Designing a minibinder against tetratricopeptide repeat domain 32

The target is tetratricopeptide repeat domain 32, from Percomorphaceae, and its site is a surface of helices and loops.

Target sequence: MRRPETRLNFVWSDVISATEDKQTMEEENAQLLEHAHSEFKRQNFKEAEEMYTRFISSCLQSRGCEASHLATAYNNRGQIKYFRVDFTEAVEDYTSAIQTDSRSETPFYNRGLIHYRLGFFDDAKRDFQQALKLNPDFEDAKVSLQQTLLDQQHKINRGY

Starting binder, 89 residues long: MDEKAKKLIKIMKEVYKELLKNIDEEDLEFLKRIYDNGGYITEEDRERLKEIVKKILKKLGEKYTDEEVDELVNFLADITDIFFARLEL

A model of the two together, with the target as the first chain:
Amino acid sequence: MRRPETRLNFVWSDVISATEDKQTMEEENAQLLEHAHSEFKRQNFKEAEEMYTRFISSCLQSRGCEASHLATAYNNRGQIKYFRVDFTEAVEDYTSAIQTDSRSETPFYNRGLIHYRLGFFDDAKRDFQQALKLNPDFEDAKVSLQQTLLDQQHKINRGY
Amino acid sequence: MDEKAKKLIKIMKEVYKELLKNIDEEDLEFLKRIYDNGGYITEEDRERLKEIVKKILKKLGEKYTDEEVDELVNFLADITDIFFARLEL
Repeated sequence: MRRPETRLNFVWSDVISATEDKQTMEEENAQLLEHAHSEFKRQNFKEAEEMYTRFISSCLQSRGCEASHLATAYNNRGQIKYFRVDFTEAVEDYTSAIQTDSRSETPFYNRGLIHYRLGFFDDAKRDFQQALKLNPDFEDAKVSLQQTLLDQQHKINRGY
Repeated sequence: MDEKAKKLIKIMKEVYKELLKNIDEEDLEFLKRIYDNGGYITEEDRERLKEIVKKILKKLGEKYTDEEVDELVNFLADITDIFFARLEL
């Protein structure tokens, strides 16, 4: 037996042609984002990055995506780049996430980590402090801020 | 991003690629121990990380400062999760 046919509520092709195009784009964007999240969780980073990139491009062209979803896509693509040590490109994606939705603490924390690893302790401190301003219970940001202050003091004491 | 930062990122990426391809067994076991211990390092561990970094930089033919070596040591200590997660294929 072939697939059982579920009769959807009927659809007038003439009347909904423009609605169909918009709904198809929204469905494609939702499918891209869900696919990207799934591949990211499975650590299929090449596939996840491709899906996030397509989602982001579609959002920018249509200007119709929810800000939190677009920011999440930027942040997660930045994390994939971070895993490759593509730090410049990761910072760009984290910065785009912040510009898209500045209420999430996560991309501030992630960008701060890169600044800390590069020895840019003032930049790292500012990012970790902003993450803590947005979420005072963000334990990883607290620890990372403390470590940044310690390393900055040790660098001053050594003279480099 | 300034030129000093661009140089450091380039060196970090080259060191990471070299670790993925060519690290010897003794250094690999040492890094695995740091990974298994959650990335915590002693002063003795720090000196050994410095030796690993210098060996890789010599192999790559890169010129480096003492500051760059210190930053690469911190990088190695902090990023062993990604290094070993990538090797578990």

The target's site combines hydrophobic residues (Tyr82, Phe83, Val85, Phe87, Leu118, Phe120, Tyr160) with basic ones (Arg117, Lys155, Arg158), acidic ones (Asp86, Asp123, Asp151) and the chain's N-terminal tail. All structures and all effects on binding are computed, not measured. Each design is made from, and compared with, the best one so far, which we call the template.

1. Is the Ile82Thr variant going to bind the target worse? Yes, it is predicted to. In the template, Ile82 on binder helix 4 rests against the target's Tyr82 and Phe83. With threonine, the binder cannot be placed reliably, so its new contacts are unknown. A smaller, more polar side chain probably suits these aromatic rings less well, and we keep isoleucine.

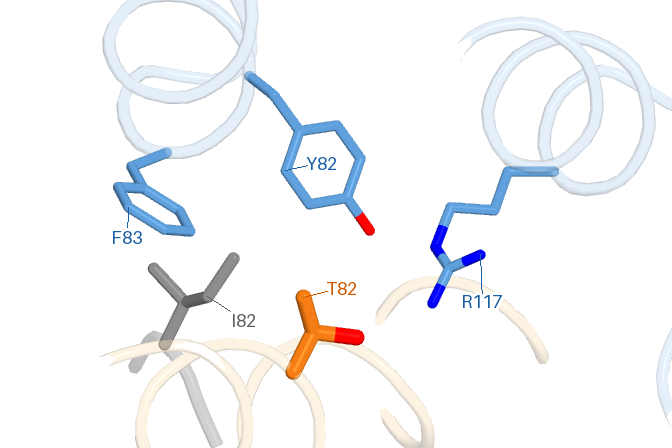
Ile82Thr, laid onto the template's pose near target Tyr82, Phe83 and Arg117, with the old side chain gray, the new one orange and target residues blue. Dashes in these pictures mark polar contacts in a single prediction; the text counts only contacts that most of the models share.

2. Would Glu67Arg disrupt binding? No, modelled binding looks undisturbed. Glu67, on helix 4, forms a salt bridge with target Lys155 and lies against Tyr160. Arginine gives up the bridge and only grazes the target's Tyr160 and the stretch around Arg117. The binder shifts, trading several packing contacts for others, which may offset the loss. The template stays.

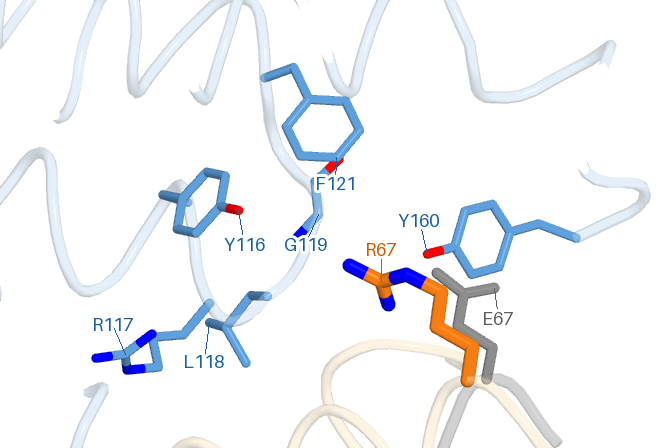
Glu67Arg near target Arg117, Leu118 and Tyr160, with the old binder laid onto the new pose.

3. How should Glu14Ala/Glu71Asp rank against the template? Above it, in predicted binding. Position 14, on helix 1, has no lasting target contact either way. On helix 4, Glu71 only brushes the target's Arg117, Gly119 and Lys155, whereas Asp71 forms a salt bridge with that lysine. The shorter acid plausibly places its charge better, though the edits are not tested separately. Both enter the template.

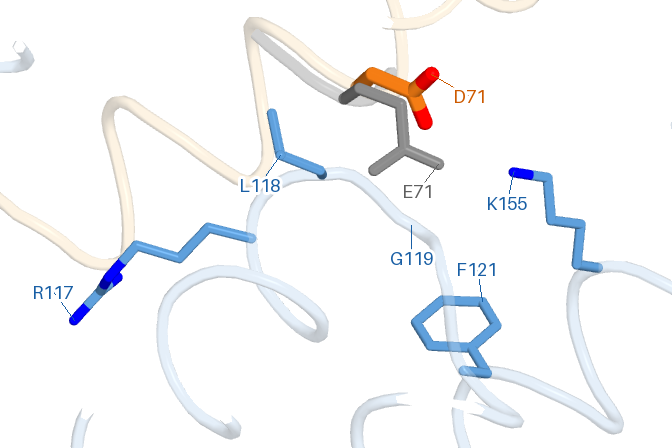
Glu71Asp with target Arg117, Gly119 and Lys155.

4. Does Met12Ser/Asp70Glu do anything to binding at all? Yes, it greatly weakens predicted binding. Met12, on helix 1, nestles against target Phe87 and Leu118. Asp70, on helix 4, pairs with target Arg158 and both touches and hydrogen-bonds to Tyr160. The variant has no trustworthy pose. A polar serine beside hydrophobic residues could be responsible, as could an overlong acid, and we keep neither.

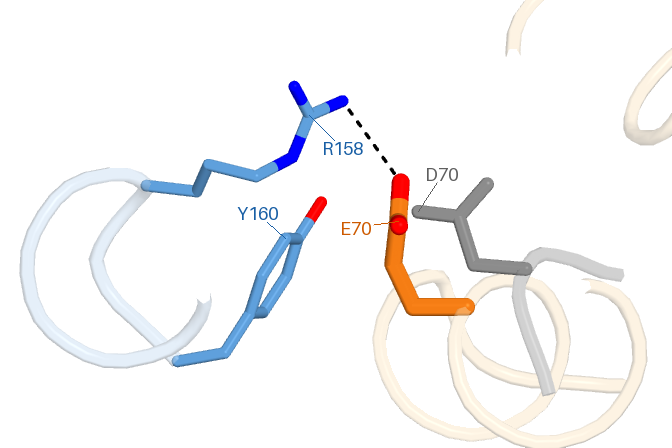
Asp70Glu with target Arg158 and Tyr160.

5. Does Met12Tyr/Arg86Lys impair binding? No, it is computed to remain intact. Tyr12 keeps methionine's contact with target Phe87 but exchanges Leu118 for Arg117, hydrogen-bonding to its backbone. On helix 4, Arg86 skims target Phe83, while Lys86 makes a backbone hydrogen bond to target Gln43. The new contacts bring no net advantage, so the template stands.

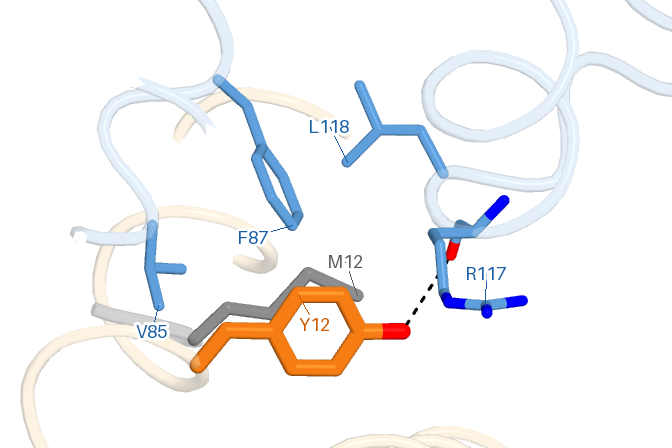
Met12Tyr with target Val85, Phe87, Arg117 and Leu118.

6. Is the Ala5Lys variant going to bind worse? No, about equally, by prediction. Ala5, on helix 1, touches target Phe120; lysine does too, and adds a salt bridge to Asp123. However, the binder shifts. Its Tyr40 meets target Met1, while some packing on the target's Leu118, Phe87 and Val85 is lost. Gains and losses may cancel, and this design is set aside.

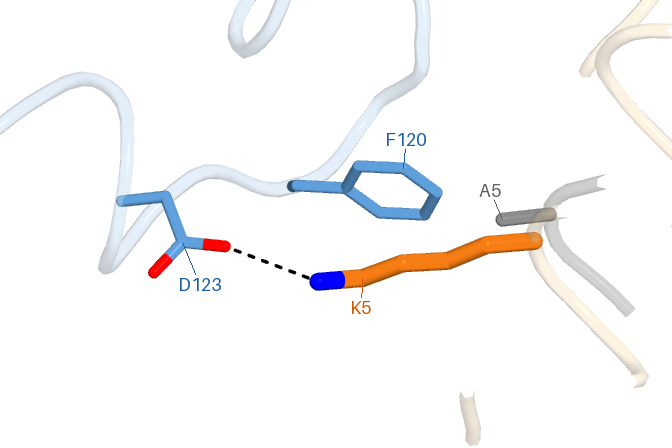
Ala5Lys with target Phe120 and Asp123.

7. Would Ile11Leu/Met12Ala disrupt binding? No, it enhances modelled binding. Position 11, on helix 1, makes no steady target contact before or after. Ala12 hardly reaches target Leu118, where methionine lies against both it and Phe87. The binder settles differently: its Leu8 meets target Phe120, its Arg46 meets Arg158, and its Asp81 replaces Asp78 as the salt-bridge partner of target Arg117. Binder Asp70 loses its hydrogen bond to target Tyr160. A small nonpolar residue may allow this fit, but Leu11 could also contribute. Both edits carry forward.

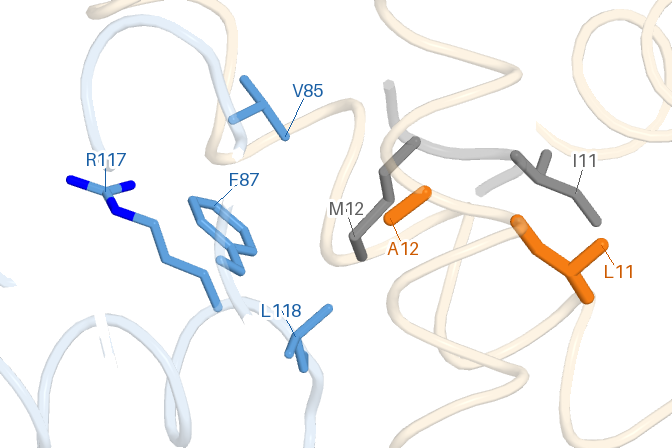
Ile11Leu/Met12Ala with target Val85, Phe87, Arg117 and Leu118.

8. Where should Ile41Leu rank against the template? Far below it, in predicted binding. Neither residue at this binder loop position holds a steady contact with the target, yet binder Arg46 loses its packing on target Arg158, as does binder Glu67 on Lys155 and Tyr160. Local contacts do not explain this; perhaps isoleucine's branching supports the loop's shape. We keep isoleucine.

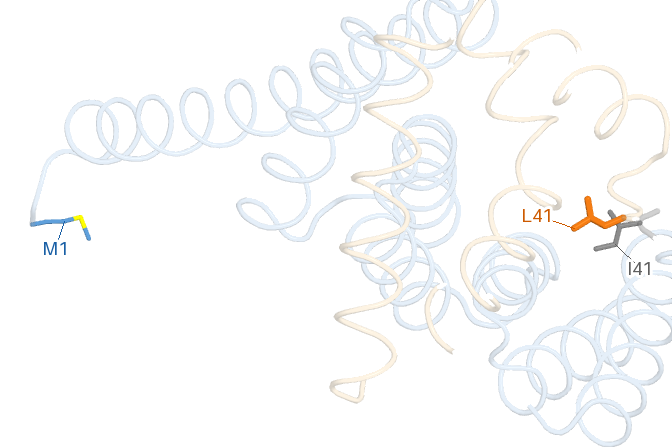
Ile41Leu with target Met1.

9. Does Arg46His/Glu67Ala affect binding at all? Yes, it is expected to weaken it. Arg46, on helix 3, lies against target Arg158 despite their like charges, and histidine scarcely reaches it. Ala67 still touches target Tyr160 but loses the packing and salt bridge with Lys155, and the pose shifts. Reduced contact at either position may be the cost, though design 2 shows that this bridge can go without harm. The template stays.

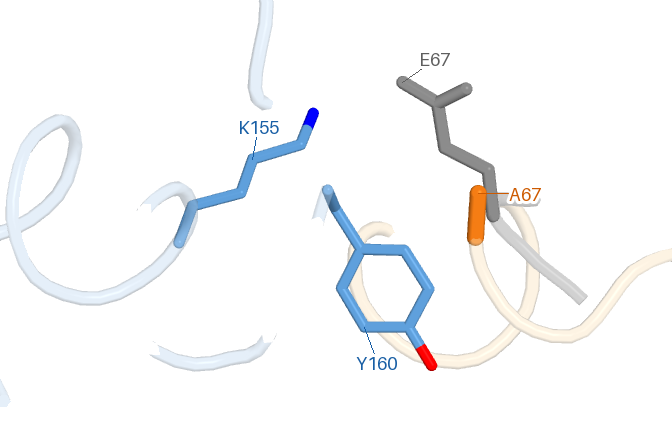
Glu67Ala with target Lys155 and Tyr160.

10. Does Asp78Ser impair binding? No, it improves predicted binding. At this helix 4 position, both residues hydrogen-bond through their backbone to target Arg117. The differences lie elsewhere: binder Asn74 gains hydrogen bonds to the backbone of target Tyr116 and Arg117, and binder Phe75 bonds backbone to backbone with Arg117, although binder Glu67 loses its packing on target Lys155. The small, neutral serine may let the helix sit closer. It joins the template.

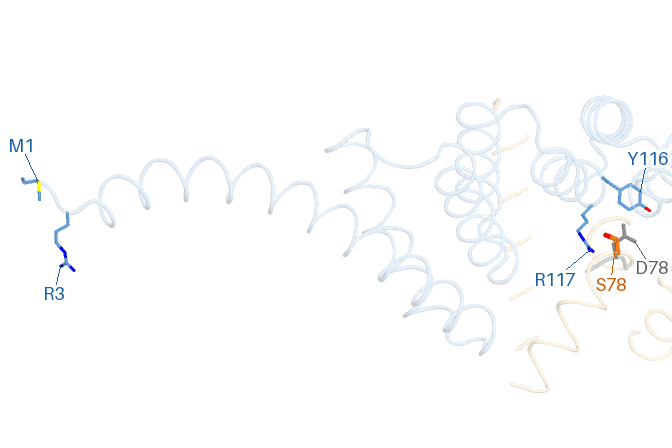
Asp78Ser with target Met1, Arg3, Tyr116 and Arg117.

11. Is Ala5Lys, made on the present template, going to bind worse? No, it is predicted to bind better. Lysine again preserves alanine's contact with target Phe120 and adds the bridge to Asp123, but now without moving the binder or costing other contacts. The bridge's worth apparently depends on how the rest of the binder sits. This design becomes the template.

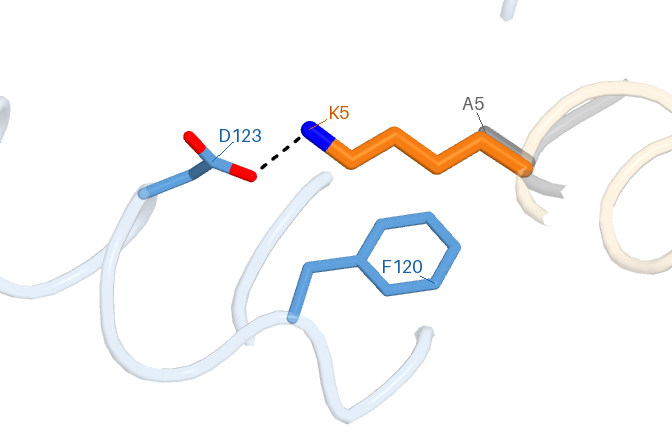
Ala5Lys beside target Phe120 and Asp123.

12. Would Asn74Asp disrupt binding? No, computed binding is much the same. Asn74, on helix 4, touches target Met1 and bonds to the backbone of Tyr116 and Arg117. Aspartate pairs with target Arg158 instead, binder Phe75 loses its backbone bond, and some packing rearranges. It looks like an even trade, and we keep asparagine.

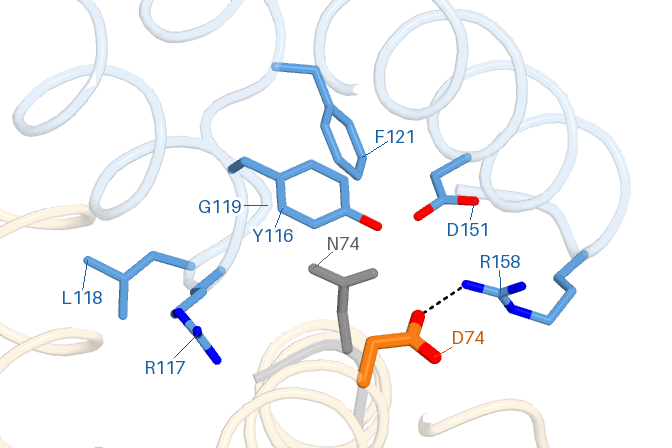
Asn74Asp with target Tyr116, Arg117 and Arg158.

13. How should Asp36Glu/Asn74Asp rank against the template? Level with it, in predicted binding. Position 36, on helix 2, has no lasting target contact with either acid. Asp74 again swaps hydrogen bonds to the target's backbone for a salt bridge with Arg158, so the added edit seems to matter little. Neither is kept.

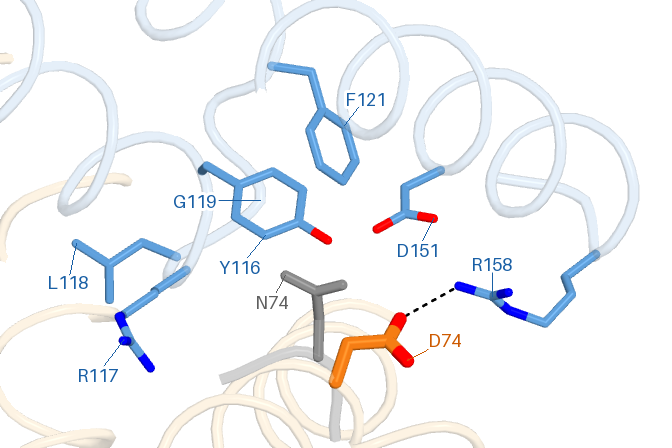
Asn74Asp beside target Tyr116, Arg117, Asp151 and Arg158.

14. Does Lys7Tyr do anything to binding? Not really, it is modelled as neutral. Neither side chain at this helix 1 position engages the target steadily, which probably explains the tolerance. Binder Phe75 loses its packing on target Arg117 at no evident cost, and the template stands.

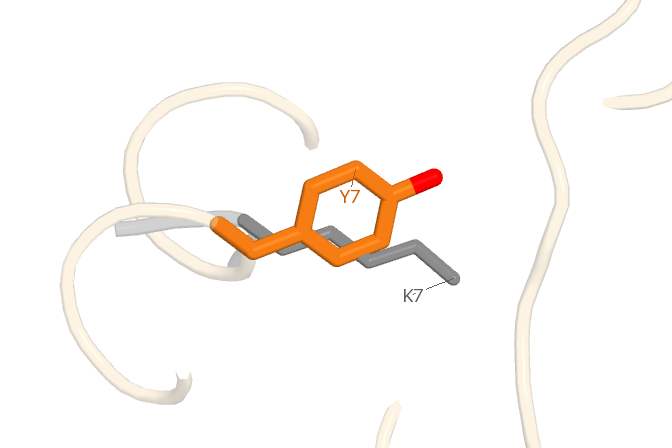
Lys7Tyr, with no target residue close enough to draw.

15. Does Asn74Phe impair binding? No, predicted binding is left intact. The ring cannot make asparagine's hydrogen bonds, but spreads over the target's Tyr116, Arg117, Gly119, Phe121 and Asp151. Packing changes elsewhere, and binder Glu67 loses its bridge to target Lys155. Broader contact may compensate for the lost polar bonds. Asparagine stays.

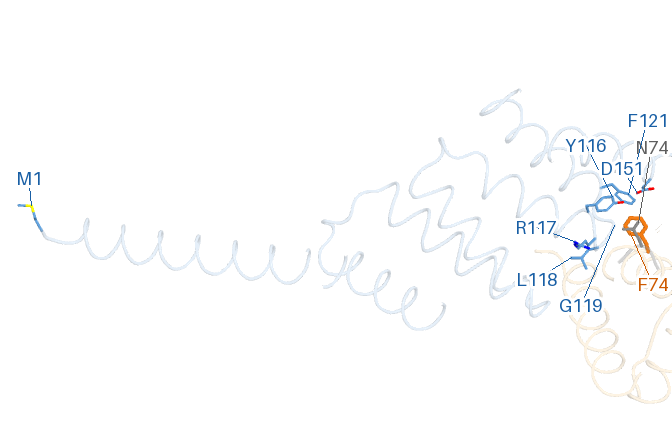
Asn74Phe with target Tyr116, Arg117, Gly119, Phe121 and Asp151.

The best overall is design 11, which carries Ala5Lys/Ile11Leu/Met12Ala/Glu14Ala/Glu71Asp/Asp78Ser. It is predicted to bind far better than the starting binder, with a confidently modelled interface.

Final sequence: MDEKKKKLIKLAKAVYKELLKNIDEEDLEFLKRIYDNGGYITEEDRERLKEIVKKILKKLGEKYTDEEVDDLVNFLASITDIFFARLEL

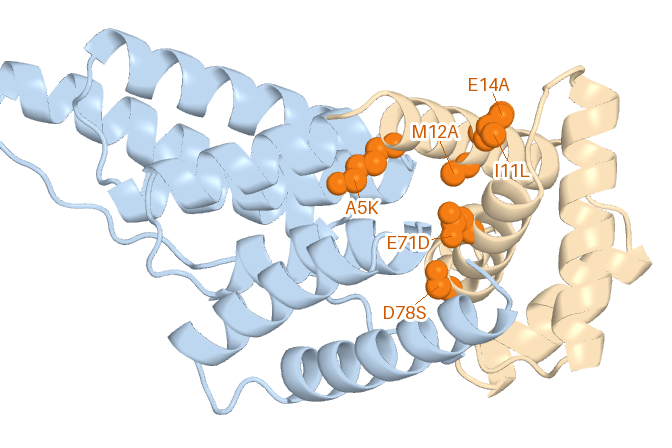
The final complex, with the target pale blue, the binder pale orange and side chains that differ from the start as orange spheres.

What, then, does this target want? The predictions favor hydrophobic binder residues over its nonpolar surface: Leu8 and Ile9 around target Leu118, Tyr16 and Phe75 at target Val85, and Ile82 against target Tyr82 and Phe83. They also favor complementary charges, with binder Lys5 and Lys13 facing target Asp123 and Asp86, binder Glu67 and Asp71 facing Lys155, binder Asp70 facing Arg158, and binder Asp81 facing Arg3 and Arg117. The binder loop from Gly38 to Ile41 holds the target's N-terminal tail through backbone hydrogen bonds.

Small side chains are favored at binder position 78, as serine, and at 12, as alanine alongside Leu11, while position 74 accepts an amide, an acid or an aromatic ring. The predictions argue against threonine at binder position 82, leucine at 41, and the pairs Met12Ser/Asp70Glu and Arg46His/Glu67Ala.